# Fitting a nanobody to a DUF1344 protein

A valine sits in a loop beside strands rich in threonine and serine, a hydrophobic landmark on a largely polar site. The site belongs to a DUF1344 domain-containing protein from Rhizobium, and the binder is a nanobody. All structures and binding changes here are computed, not measured.

Target sequence: MITAAMLVLAPISAASAAQTSGTITAISKNADTITLSDGKTYSLPEGIEDTKLRVGDKVKLTYADKGGKAVISHVIPQK

Starting nanobody: EVQLVESGGGVVQPGGSLRLSCVASRIDVSDDMMAWYRQTPGNQRDWLATITPRGRRVYADSVKGRFTVSRDNAKNTVYLQMNSLRPEDTALYYCRDGEYQYWGQGTLVTVSS

Computed backbone of the complex, before any changes:
């Protein structure tokens, strides 16, 4: 018997993106963040200046946790 | 460190009105997005209103037409005028700045007959 050689396969982790929807309740250009109506704050890596986002807009965000921050990859305007 | 102090809460009958105040230190309310939230027991925290640096005011649908956010730049103070109050408006009310994300300590509003 034996030794079964155990292949230790590293799990293949697909990067998990989470989604959320809400109304923008605040924008910080200094921190490059938006805050949604759930009270949570999300970071925009490209900065707020290049977006047309405004407080009151309803949006759907795709984001992932990076370094303890929720970092947005996509913003989809909603009606 | 930013400091926000809410006041003006109290007990009021249904249909009544209250005006809440949020006095800010170490930020200018005219240069930040200032928001009001409320929290009921069970840790619900609901956004109510935001006033932007340019004076645009935005409201949650649940309070539009009854609540008005405003500010007095000389007093560095943001207000929430609450009219036509209902028992479901009973909550701890907070202001919040958008730039640094500080919360005040809250002021309690109780609407009961």
């Amino acid at each position: 018997m034996i030794t079964a050689a155990m292949l230790v396969l590293a799990p293949i982790s697909a990067a998990s993106a989470a989604q959320t929807s809400g109304t923008i309740t605040a924008i910080s250009k200094n921190a490059d963040t938006i805050t949604l109506s759930d009270g949570k704050t999300y970071s925009l890596p490209e900065g707020i200046e290049d977006t047309k986002l405004r407080v009151g807009d309803k949006v759907k965000l795709t984001y992932a946790d990076k370094g303890g921050k929720a970092v947005i990859s996509h913003v989809i305007p909603q009606k | 460190e930013v400091q926000l102090v809410e006041s003006g809460g109290g007990v009021v009958q249904p249909g009544g009105s209250l005006r809440l105040s949020c006095v800010a230190s170490r930020i200018d309310v005219s240069d930040d997005m200032m928001a009001w939230y409320r929290q009921t027991p069970g840790n619900q925290r609901d956004w109510l209103a935001t006033i932007t640096p340019r004076g645009r005011r935005v409201y949650a649908d649940s309070v539009k037409g009854r609540f008005t956010v405003s500010r007095d730049n000389a007093k560095n103070t943001v207000y929430l005028q609450m009219n036509s109050l209902r028992p479901e408006d009973t909550a701890l009310y907070y202001c919040r700045d958008g730039e640094y994300q500080y919360w005040g300590q809250g002021t309690l509003v109780t609407v009961s007959s």

Numbering runs sequentially along each chain rather than following an antibody scheme. The valine is target V55, contacted at the start by binder M33 in CDR1 and T50, R56 and V58 in CDR2. The binder's framework residues Y37 and W47 meet target T25, while CDR3 reaches target S28, N30, T35, G39 and T41. Every change is made in the binder, and each trial builds on the current lead, the best design so far.

## Trial 1

With M33W, R96L and Q101S, the nanobody is far less likely to bind, by the model. In the lead, binder M33 rests against target A26, I27 and V55, while R96 hydrogen-bonds to the target's G39 backbone and Q101 to T35 and T41. The variant cannot be placed reliably, so crowding by tryptophan and lost CDR3 bonds are only possible causes.

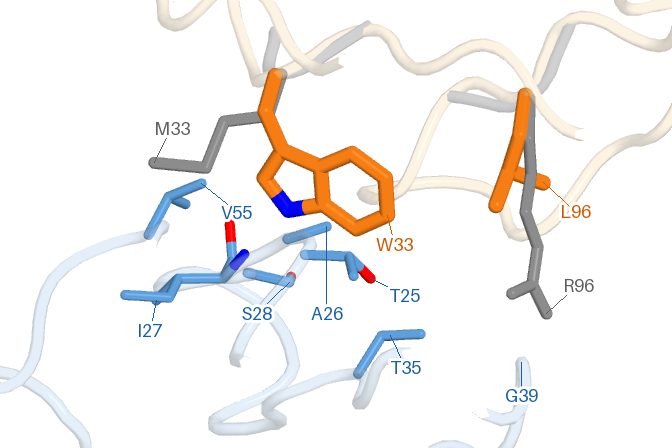
M33W and R96L overlaid on the lead's pose near target A26, I27, T35 and G39, with old side chains gray, new ones orange and target residues blue. Each close-up shows one of several predicted models, with close polar atoms joined by dashes; a bond that most other predictions lack is treated as absent in the text.

## Trial 2

T52E and R56N in CDR2, with G98K in CDR3, send computed binding sharply down. Binder R56 had bonded to the backbone of target V55, and G98 had grazed target A26 and S28. No dependable pose emerges, but asparagine may be too short for the first role and lysine too large for the second.

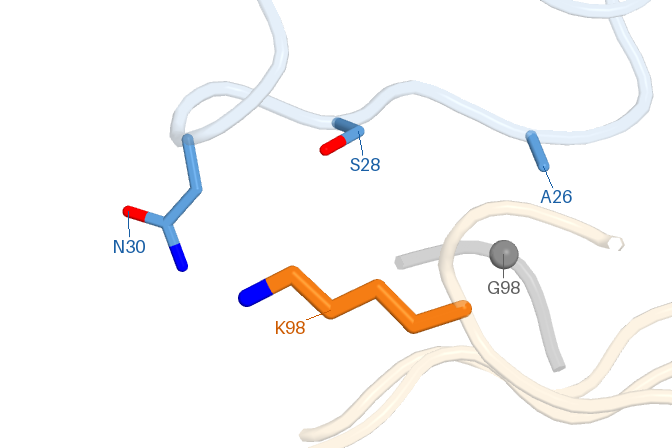
G98K beside target A26, S28 and N30.

## Trial 3

The CDR3 changes R96W, E99T and Q101V make a much poorer predicted binder. All three original side chains formed hydrogen bonds, with binder E99 reaching target S28 and N30. The new pose is uncertain, and stripping so much polar character from the loop may be responsible.

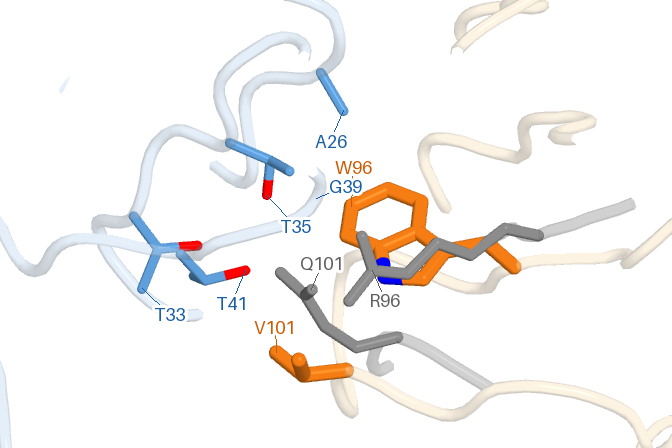
R96W and Q101V near target T35, G39 and T41.

## Trial 4

A variant carrying R96T, G98V and E99P scores far below the current lead, and the model finds no convincing placement. Valine and proline restrict the backbone, which could stop CDR3 from settling beside target A26 and S28. The side chains that bonded to target G39 and N30 are also gone.

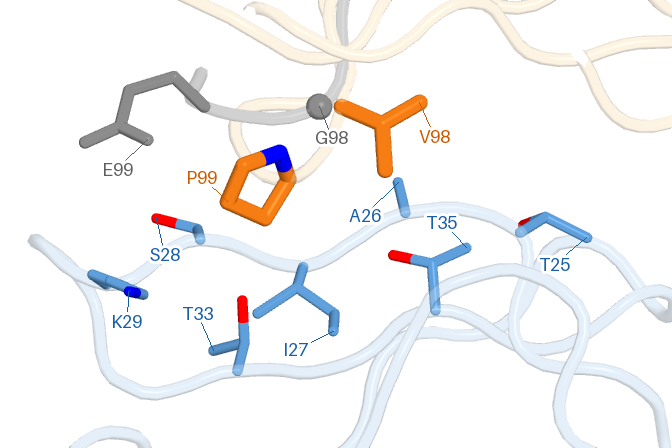
E99P and G98V overlaid on the lead's pose near target A26, I27 and S28.

## Trial 5

M33D, G98A and E99R send computed binding sharply up, and this design becomes the current lead. Binder D33 gives up methionine's contact with target V55, but still lies against A26 and I27 and adds a hydrogen bond to the I27 backbone. A short carboxylate is well suited to an exposed backbone NH on a strand.

Binder A98 now packs against target S28, and R99 rests on N30 without glutamate's hydrogen bonds. In CDR1, D31 gains a bond to target N30 and D32 one to S28. This trial alone cannot apportion the credit.

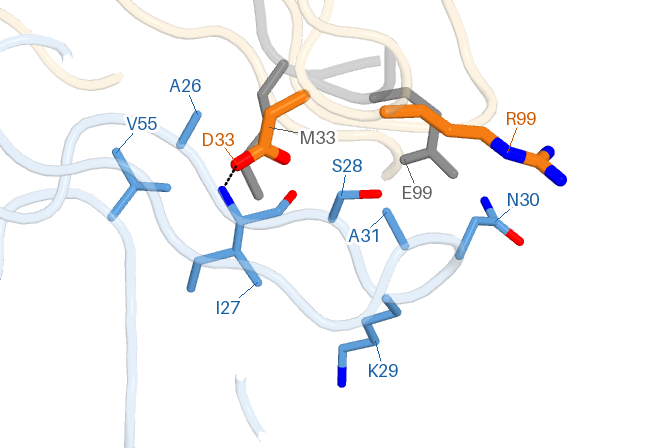
M33D and E99R near target A26, I27, S28 and N30.

## Trial 6

D31H, D32N and A98K give what is expected to be a much weaker binder. In the lead, binder D32 bonds to target S28, N30 and the K29 backbone. Asparagine might weaken that network, and lysine might crowd S28, but the pose is too uncertain to tell.

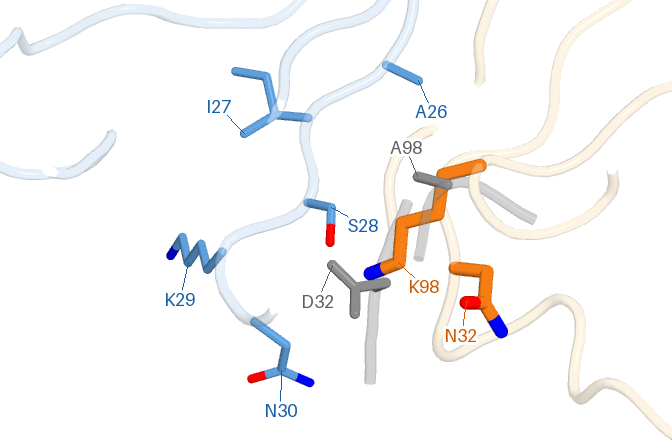
A98K and D32N near target S28, K29 and N30.

## Trial 7

After D31E, D33E and T52V, the design is far less likely to bind, by the model. Glutamate keeps the charge of binder D33 but adds a carbon, which could overshoot the target's I27 backbone. With no reliable pose and two other changes, this remains an inference.

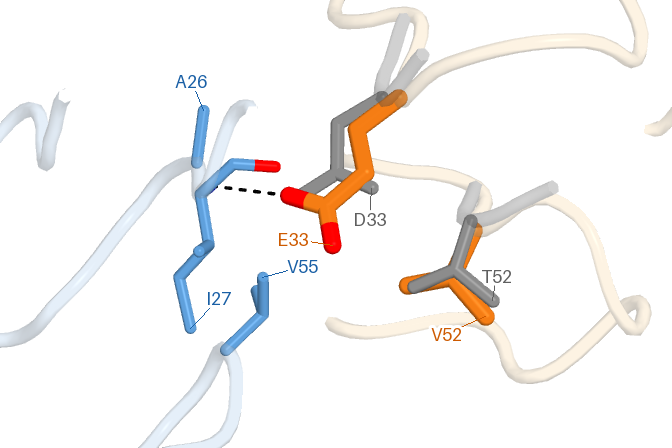
D33E and T52V near target A26, I27 and V55.

## Trial 8

T52L, A98G and R99E leave computed binding about level, and the current lead stays. Binder L52 packs against target V55, which threonine only brushed. E99 recovers its bonds to target S28 and N30, while the bonds gained by binder D31 and D32 disappear.

This variant differs from the start only by M33D and T52L, yet matches the lead. That points to D33 as the main source of the earlier gain, although L52 may be compensating.

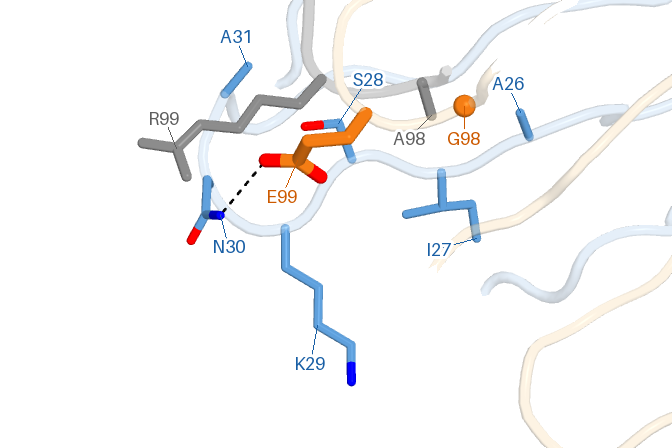
R99E and A98G near target A26, S28 and N30.

## Trial 9

The combination D31E, A98S and R99K scores below the current lead. Binder position 31 loses its backbone bond to target N30, and S98 only grazes S28, where alanine packed. K99 lies on N30 as arginine did. Looser contact in this corner may outweigh new packing by binder T50 on target T25 and T52 on V55.

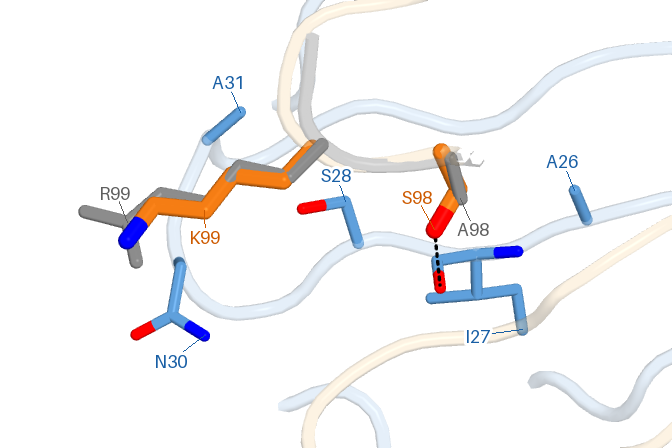
A98S and R99K near target A26, S28 and N30.

## Trial 10

R96L, A98G and Q101Y make a better predicted binder, which becomes the current lead. Binder L96 gives up arginine's bond to the target's G39 backbone and packs against T35. Y101 takes over the G39 bond and lies against T41, replacing glutamine's bonds to the two threonines. Threonine carries a methyl group as well as a hydroxyl, so it can suit nonpolar partners.

Binder Y37 also gains packing on target T25 and S37 and a bond to the L36 backbone. Together these gains seem to outweigh lighter contact at position 98 and bonds lost from D31 and D32. R96L also appeared in trial 1, so its value may depend on its neighbors.

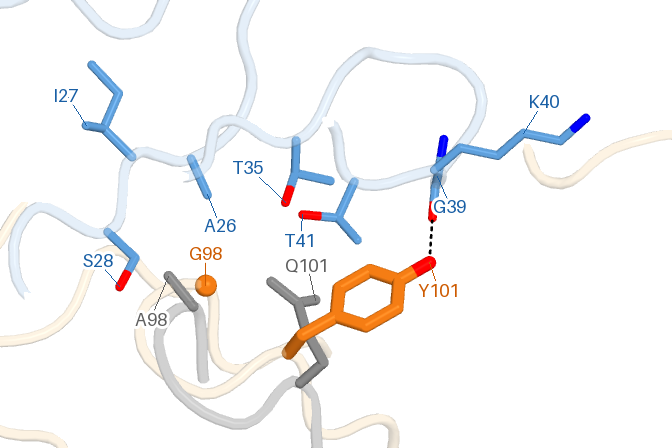
Q101Y and A98G near target S28, T35, G39 and T41.

## Trial 11

Computed binding goes down steeply with G98N, R99Y and Y101G, and no trustworthy pose remains. Glycine at binder position 101 can neither bond to target G39 as tyrosine did nor cover T41. Asparagine at 98 also adds bulk close to target A26 and S28.

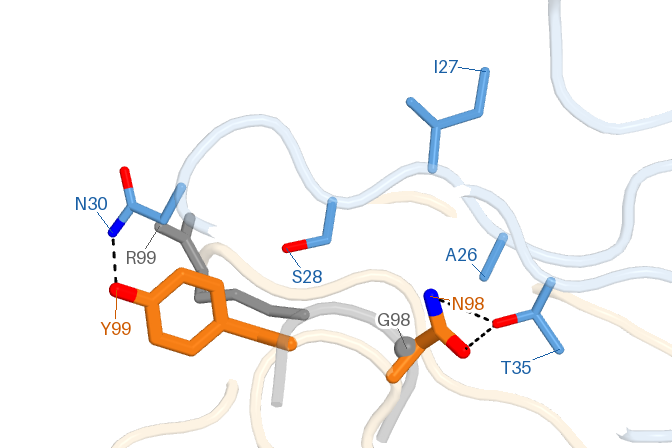
G98N and R99Y near target A26, S28 and N30.

## Trial 12

The variant with D33R, V58I and R99T is expected to be a far weaker binder. Arginine at 33 replaces a short hydrogen-bond acceptor with a long donor, a poor match for a backbone NH at target I27. Isoleucine also enlarges the binder residue resting on target V55. The uncertain pose leaves the cause open.

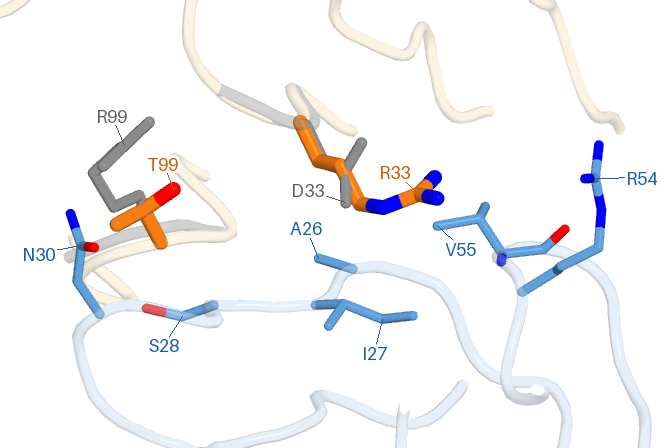
D33R and R99T overlaid on the lead's pose near target I27, S28 and N30.

## Trial 13

D33I, R56L and L96V together score far below the current lead. Isoleucine and leucine side chains cannot reproduce the bonds to the target's I27 and V55 backbones, and valine has less reach toward T35. Any of these might explain why the model cannot settle on a pose.

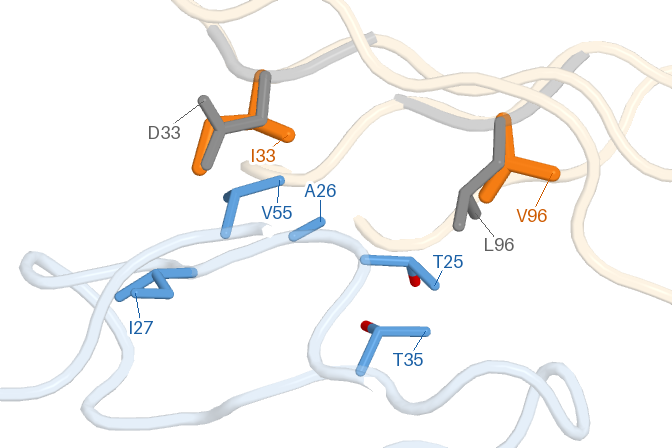
D33I and L96V overlaid on the lead's pose near target A26, I27 and T35.

## Trial 14

R56N, G98A and Y101Q yield a much poorer predicted binder. Binder N56 makes no consistent contact, losing the bond to the target's V55 backbone. Any relief from removing a positive charge near target R54 is evidently not enough.

Binder Q101 bonds to target T35 and T41 instead of G39. Y37 loses its packing on target T25 and S37, and W47 its backbone bond with S37. Since an earlier lead carried both A98 and Q101, R56N is a particular suspect.

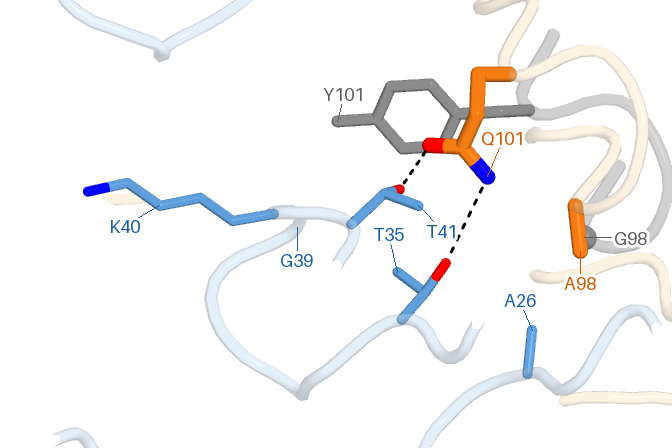
Y101Q and G98A near target A26, T35, G39 and T41.

## Trial 15

With D33Y, R56Y and R99H, computed binding falls a long way. Aromatic rings replace the binder side chains that bonded to the target's I27 and V55 backbones. They may not fit the same geometry, though no reliable pose is available to show it.

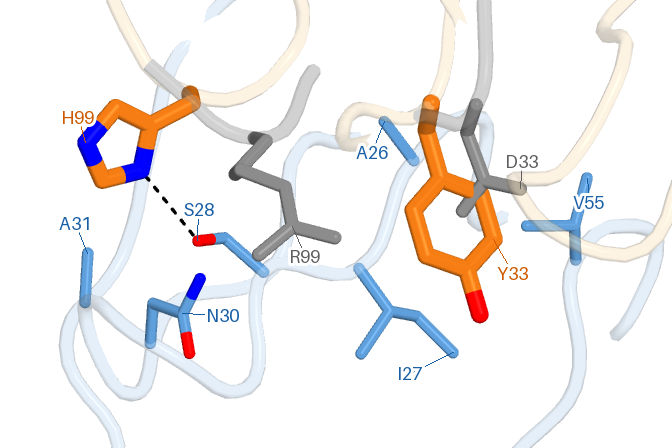
D33Y and R99H near target I27, S28, N30 and V55.

## Trial 16

L96R, R99Y and Y101Q make the nanobody less likely to bind, by the model. Binder R96 regains its bond to target G39, Q101 bonds to T35, and Y99 lies on S28 and K29. However, binder Y37 loses its bonds to target T25 and L36 and its packing on T25. As in trial 14, replacing Y101 coincides with poorer contact by Y37, suggesting that the two tyrosines work together.

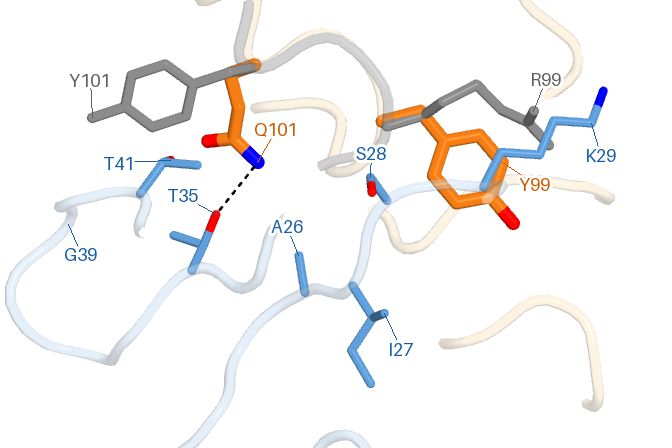
Y101Q and R99Y near target S28, K29, T35 and T41.

## What this target wants from a binder

The best design is that of trial 10, carrying M33D, R96L, E99R and Q101Y. It scores far above the start, and its interface is predicted with confidence.

Final nanobody: EVQLVESGGGVVQPGGSLRLSCVASRIDVSDDDMAWYRQTPGNQRDWLATITPRGRRVYADSVKGRFTVSRDNAKNTVYLQMNSLRPEDTALYYCLDGRYYYWGQGTLVTVSS

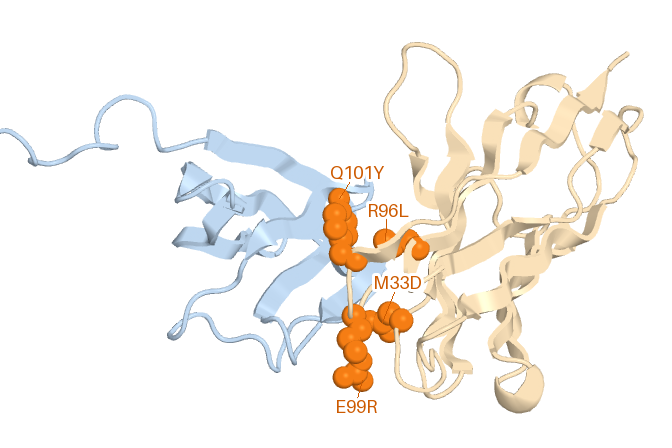
The final complex, with the target pale blue, the binder pale orange and side chains that differ from the start as orange spheres.

The predictions favor a binder that hydrogen-bonds to the target's exposed backbone and packs against the small side chains alongside. That means aspartate at binder position 33 for target I27, arginine at 56 for V55, and tyrosine at 101 for G39 and T41, paired with leucine at 96 against T35. Framework Y37 and W47 cover target T25 and S37, and T50 and V58 flank V55, although these positions were little tested or left unchanged. Position 98 is best kept as glycine or alanine, while 99 accepts arginine or glutamate.

The predictions argue against replacing D33 or R56, adding bulk at 98, or giving up the L96 and Y101 pairing. Because the changes always came in groups, these are recurring patterns rather than isolated effects.